Student: How does a binder cover a site where arginines and histidines lie among greasy side chains and a few acids? The target is a DUF504 domain-containing protein from a Euryarchaeota archaeon, and the binder is a nanobody.

Target: MGEPLFPRDVLNRIKWTSGSSLTRAQVVILHRGAPGDRKKIPGSQIISVGHLFFETTEATIPLHRILEIWYDGKLLFDRGSVRNKESD

Starting nanobody: QVQLQESGGGLVAAGGSLRLSCAASGNISSIDDMGWYRQAPGKERELVASIIDGRYTIYADSVKGRFTISRDNAKNTVYLAMASLKPEDTAVYYCAAFSIRYDSENGGIRGVIAYWGQGTQVTVSS

Co-folded model of the target and the binder:
């Protein structure tokens, strides 16, 4: 396990690192009603990354809903298992 | 208008336990997510744990296996059971609630309203 990893820091690192671009990223969020309650957000839709929220061309999304961040097919952030309280 | 009231903070020795409570009142019917954030002096507010859509629990890596979030739906109250506390858990703990408006056609999030409690201090002595 090592050091804590926050999704905001991952997104900002992609945004501000020379040679990187959010357009090559994908963000997976928890989203009611999508298949498996998961929705992919292309990094090209991300306008800004705030302290508690990120903004896309279509929505303002709480950062705590981010499950995974992918960059060039590599997984950079993974929240791990997410318990479904109703299935317990 | 949603009001959040935290309780249960305090001073505890390292290795000890605390249970925080957060009761929601007001126009609570539209609350989708409830959870806990914390802020240590000189640091940014960070996620601790959240219940998303009343179904999924998520935890910050730093608290997994030590903290448990739960909710009493009848009371609209969320709890944070904290065990194996460490000095680095020292912070003001804030209850948060989020009301999320979904776009019915494409399922996207159209807007978010965040509500915050006043915070409760947790201090873990070494």
């Amino acid at each position: 396990m090592g050091e804590p990893l926050f999704p905001r820091d991952v997104l900002n690192r992609i945004k501000w690192t020379s040679g990187s671009s959010l357009t090559r990223a994908q963000v997976v969020i928890l989203h009611r009603g999508a298949p498996g309650d998961r929705k992919k957000i292309p990094g090209s839709q991300i306008i800004s990354v705030g302290h508690l929220f990120f903004e896309t061309t279509e929505a303002t999304i709480p950062l705590h809903r981010i499950l995974e961040i992918w960059y060039d097919g590599k997984l950079l952030f993974d929240r791990g298992s997410v318990r479904n309280k109703e299935s317990d | 208008q949603v009001q959040l009231q935290e309780s249960g903070g305090g001073l505890v020795a390292a290795g000890g336990s605390l249970r925080l409570s957060c009761a929601a009142s007001g126009n609570i019917s539209s609350i989708d997510d409830m959870g806990w954030y914390r802020q240590a002096p000189g640091k940014e507010r960070e996620l601790v744990a959240s219940i998303i859509d009343g179904r999924y629990t998520i935890y910050a890596d730093s608290v997994k296996g030590r903290f448990t979030i739960s909710r009493d739906n009848a009371k609209n109250t969320v709890y944070l059971a904290m065990a194996s506390l460490k000095p680095e858990d020292t912070a003001v703990y804030y209850c948060a609630a989020f009301s999320i408006r979904y776009d019915s056609e494409n399922g996207g999030i159209r807007g978010v309203i965040a509500y915050w409690g006043q915070g409760t201090q947790v201090t873990v002595s070494s």

Tutor: It has to bury the greasy parts while leaving the charges with partners or water. Every structure, gain, loss and tie here is a computational estimate, not a measurement. Numbering is sequential along each chain, and each candidate mutates the parent, the best binder so far.

Student: Is G107Y, in CDR3, better than the parent, worse, or the same?

Tutor: About the same, as predicted, so the parent stays. Glycine's backbone hydrogen-bonds to target H31, while tyrosine only grazes target H31, K39 and E58.

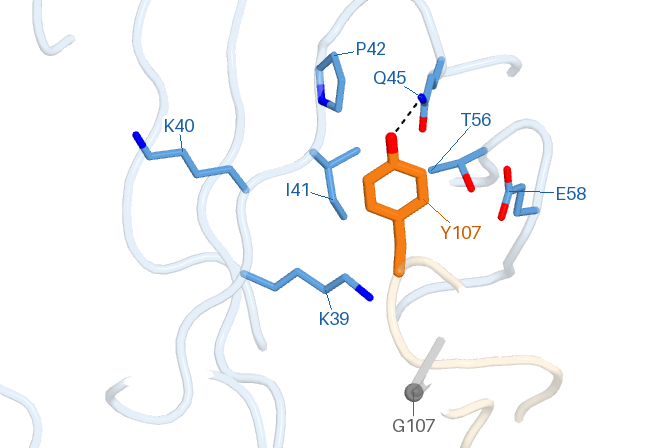
G107Y near target K39 and E58, with the old side chain gray, the new one orange and target residues blue. These views use one predicted model apiece and draw its polar contacts as dashes; only those that persist from model to model count as bonds in the text.

Student: Imagine changing only F98Y, also in CDR3. How would affinity compare?

Tutor: Predicted affinity is comparable, so it isn't kept. Both rings rest on target F53 and H64. Tyrosine also reaches target P62, without evident benefit.

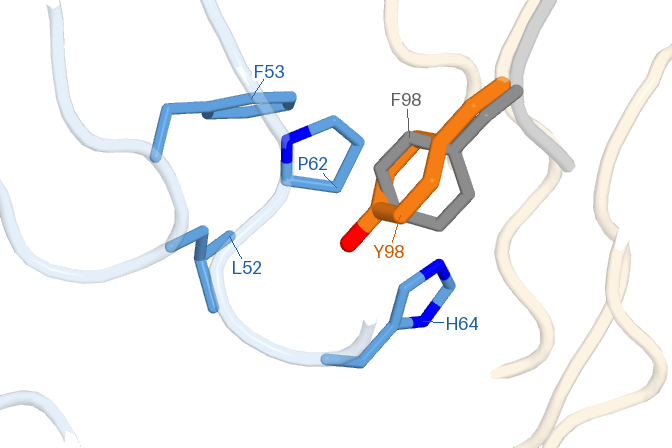
F98Y with target F53, P62 and H64.

Student: If I introduce D32E, I52T and F98S, does binding go down?

Tutor: Yes, predicted binding drops sharply, with no reliable pose. In the parent, CDR1's D32 pairs with target R32, CDR2's I52 lies against target L30, H64 and R65, and F98 covers target F53. Losing hydrophobic bulk may hurt, but the mutations can't be separated.

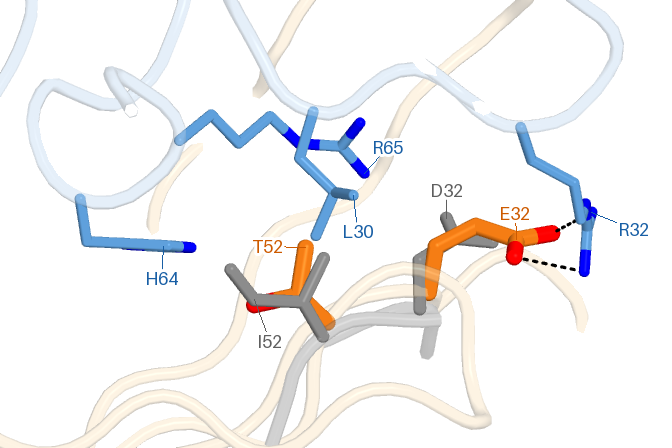
I52T and D32E with target L30, R32, H64 and R65.

Student: Would Y56D, F98L and Y102V strengthen the grip?

Tutor: No, the predicted grip is far weaker, and the pose is uncertain. Besides F98, this removes CDR2's Y56, which covers target L30 and hydrogen-bonds to target D37, and CDR3's Y102, which lies on target H31 and R32. An aspartate near that target acid could also be repelled.

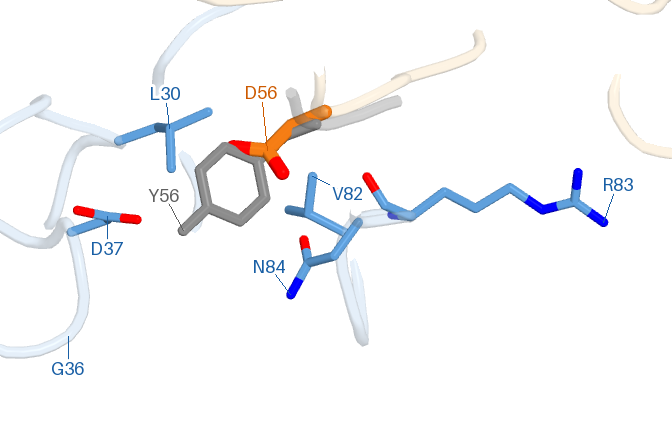
Y56D with target L30, D37 and V82.

Student: Is I52N with V112L better, worse, or the same?

Tutor: Predicted to be far worse, with no trustworthy pose. Asparagine puts a polar group in I52's snug spot, and leucine might crowd CDR3 where V112 meets target F53 and P62. Either could be responsible.

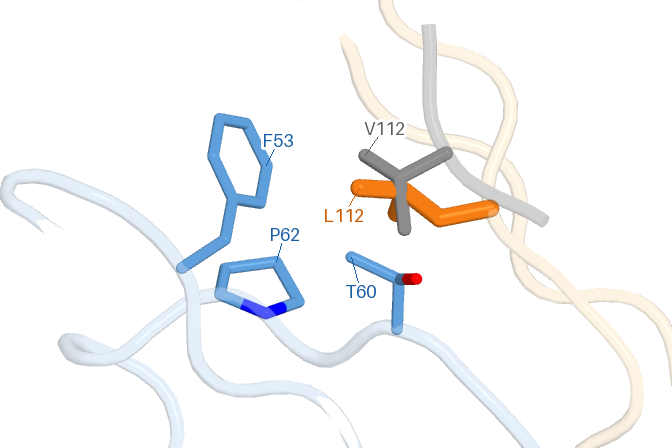
V112L with target F53, T60 and P62.

Student: Imagine R101Y and G107Y together. How does affinity compare?

Tutor: It is predicted to be roughly unchanged, so the parent stays. Neither residue at CDR3 position 101 steadily touches the target. Y107 this time keeps the backbone bond to target H31 and leans on target G33.

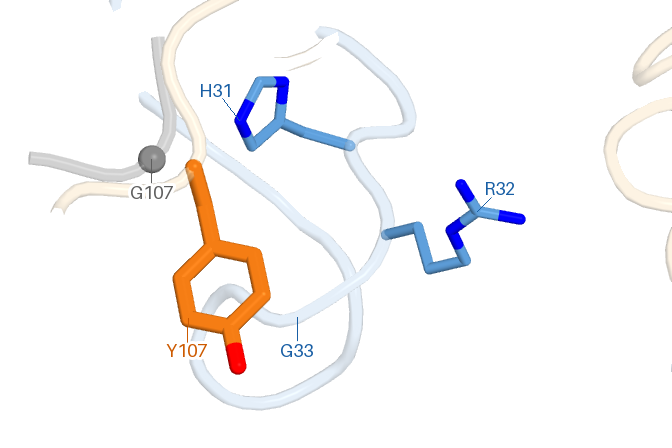
G107Y with target H31, R32 and G33.

Student: If I introduce R55K and V112S, does binding go down?

Tutor: No, predicted binding goes up, and this becomes the parent. In CDR2, K55 keeps arginine's salt bridge to target D37, though it sits near the like charge of target R32. S112 gives up valine's contact with target P62 but hydrogen-bonds to the backbone of target T60, while the binder's F98 and I100 settle on P62. That new bond may help, though neither mutation is tested alone.

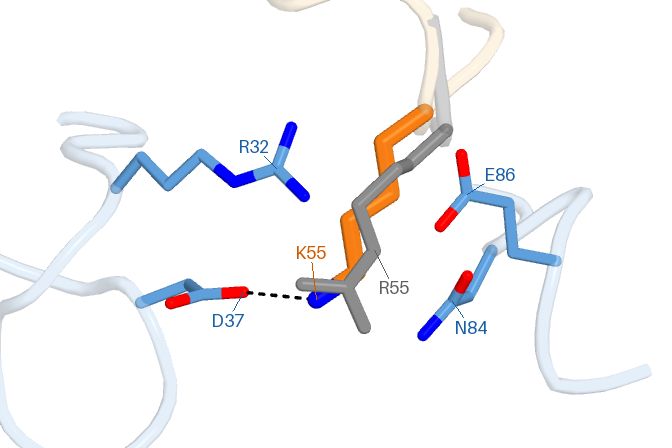
R55K with target R32, D37, N84 and E86.

Student: Would T57N, in CDR2, strengthen the grip?

Tutor: No, predicted binding stays about level, and we keep threonine. It makes a backbone bond with target R83 and touches target K85, whereas asparagine only brushes target V82 and D88. Those contacts seem dispensable.

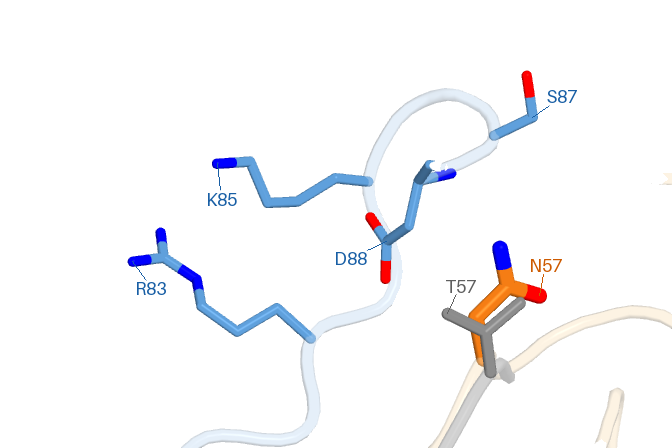
T57N with target R83, K85 and D88.

Student: Is R110T, in CDR3, better, worse, or the same?

Tutor: Predicted to be better, and it joins the parent. Arginine has no steady contact and threonine merely skims target E58, A59 and T60, so direct contacts explain little. The binder's I109 gains a backbone bond to target H31. Perhaps the loop settles better, or shedding positive charge suits this basic site.

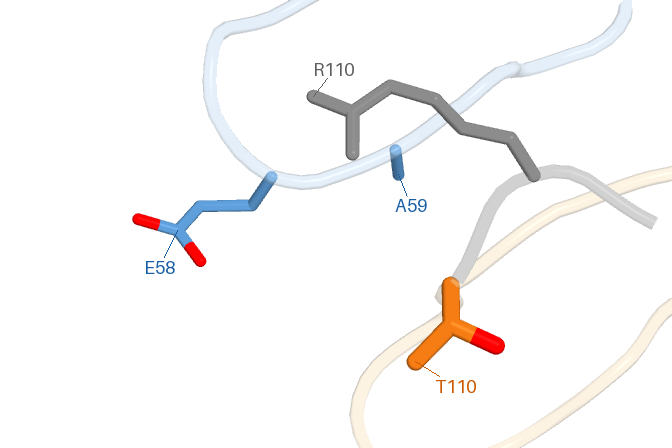
R110T with target E58 and A59.

Student: Imagine D53S, Y102L and G107K. How would affinity compare?

Tutor: Predicted affinity is much lower. CDR2's D53 trades its salt bridge with target R65 for serine's hydrogen bond. L102 stays on target H31 but leaves target R32, and K107 finds no steady partner. Removing an acid and adding a base plausibly clashes with the site's charge.

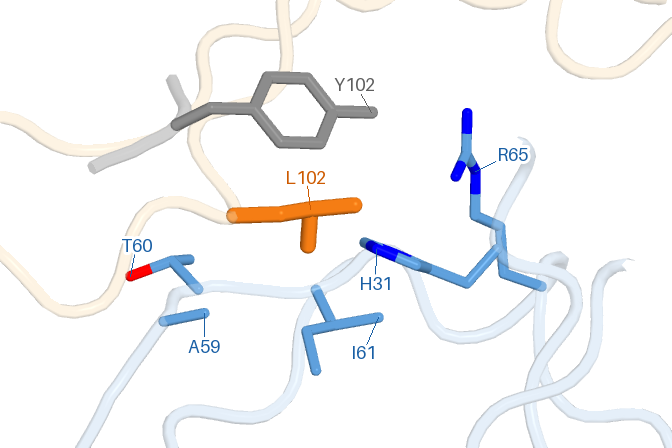
Y102L with target H31, I61 and R65.

Student: If I introduce S50Y, K55R and I58K in CDR2, does binding go down?

Tutor: Yes, steeply, in the prediction. Y50 presses on target H64, which serine hardly touches, and the binder's framework Y37 loses its bond to that histidine. R55 keeps the bridge to target D37. K58 swaps isoleucine's packing on target H64 and R79 for hydrogen bonds to the target backbone. Crowding or misplaced charge could explain it.

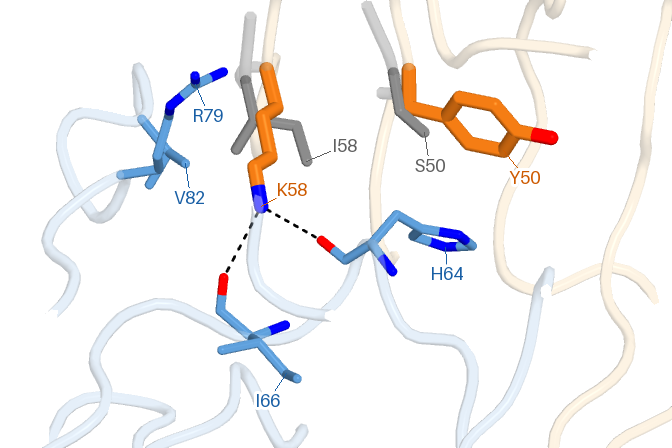
I58K and S50Y with target H64, I66, R79 and V82.

Student: Would K55R, I58V and I109L strengthen the grip?

Tutor: No, the predicted grip weakens greatly. R55 holds target D37 but loses the backbone bond to target K85, the shorter V58 misses target H64, and L109 leaves target H31 for target E55. Even conservative swaps seem able to disturb the fit.

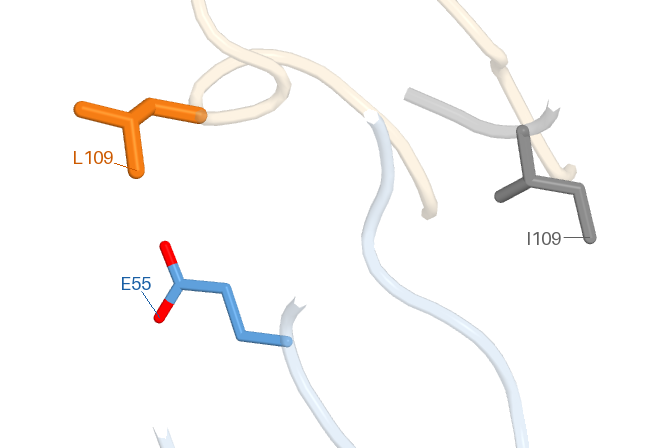
I109L with target E55.

Student: Is A114I, in CDR3, better, worse, or the same?

Tutor: Predicted to be worse, so it isn't kept. Both side chains touch target F53, but the binder's S112 loses a backbone bond with target T60. In this parent, the extra bulk may nudge the loop.

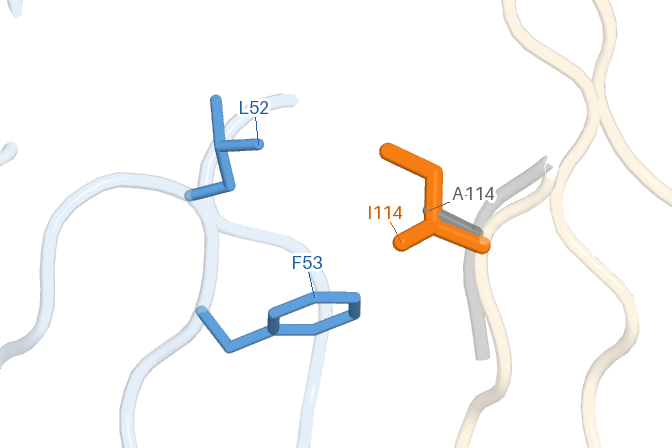
A114I with target L52 and F53.

Student: Imagine F98Y, G108D and A114I together. How does affinity compare?

Tutor: Predicted affinity is higher, making this the parent. In CDR3, D108 forms a salt bridge with target K39, which glycine only grazes. The pose shifts: Y98 leaves target F53 and H64 and hydrogen-bonds to the backbone of target T60, while I114 rests on F53. Neither F98Y nor A114I helps alone in earlier parents, so the gain may come from the new charge pair or from the combination.

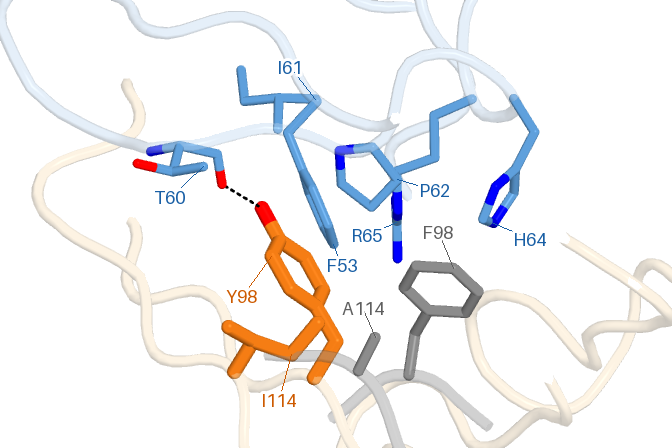
F98Y and A114I with target F53, T60, I61 and P62.

Student: If I introduce D33S and D53E, does binding go down?

Tutor: Yes, predicted binding falls heavily, and no dependable pose emerges. Both aspartates, in CDR1 and CDR2, form salt bridges with target R65. Serine removes one charge and glutamate extends the other, which probably spoils the pairing.

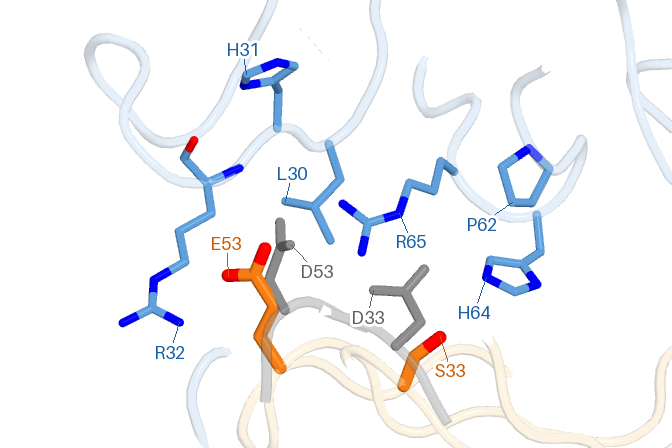
D53E and D33S with target R32, H64 and R65.

Student: Would D108S strengthen the grip?

Tutor: No, it is predicted to weaken it greatly. The salt bridge to target K39 dwindles to a glancing touch, and the binder's G107 loses its bond to target H31. As a lone mutation, this is good evidence that the acid matters in this parent.

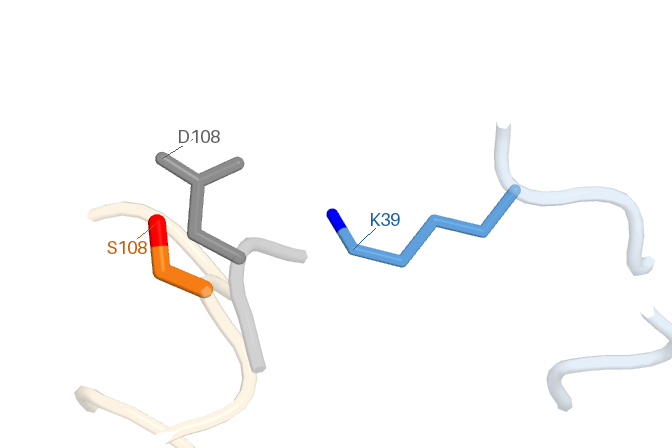
D108S with target K39.

Student: Is Y56F with I114A better, worse, or the same?

Tutor: Predicted to be far worse. F56 still covers target L30 but has no hydroxyl to bond with target D37. A114 still touches target F53, with less bulk, and the pose shifts. Either change could account for the loss.

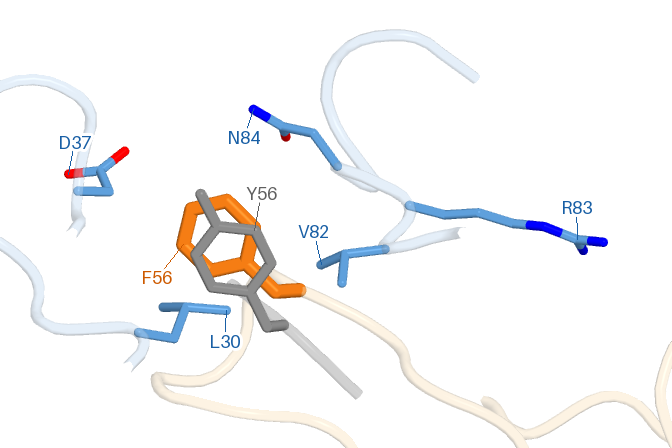
Y56F with target L30, D37 and V82.

Student: Which design is best overall, and what does this target want?

Tutor: The best carries R55K, F98Y, G108D, R110T, V112S and A114I. It is predicted to bind far better than the start, with a confidently modelled interface.

Final nanobody: QVQLQESGGGLVAAGGSLRLSCAASGNISSIDDMGWYRQAPGKERELVASIIDGKYTIYADSVKGRFTISRDNAKNTVYLAMASLKPEDTAVYYCAAYSIRYDSENGDITGSIIYWGQGTQVTVSS

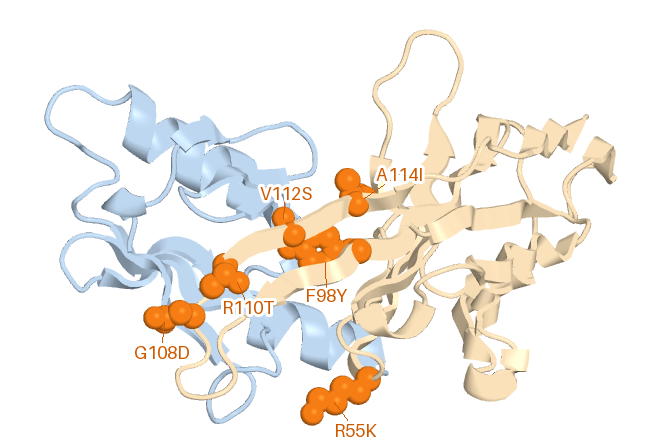
The final complex, with the target pale blue, the binder pale orange and side chains that differ from the start as orange spheres.

Tutor: The predictions favor acids facing the target's bases: binder D108 at K39, D33 and D53 at R65, and D32 at R32. Target D37 suits the binder's K55 and the hydroxyl of Y56. Binder I52, I58 and I109 supply hydrophobic packing around target L30, H64 and H31, with binder Y102 also on H31. Binder Y98 and S112 offer hydroxyls near the backbone of target T60, while binder I114 covers target F53, a choice favored only alongside Y98 and D108.

The predictions argue against removing those acids, adding lysines at binder positions 58 or 107, or stripping the rings and isoleucines. Most of those warnings come from combined mutations, so the case is firmest for keeping the aspartate at 108.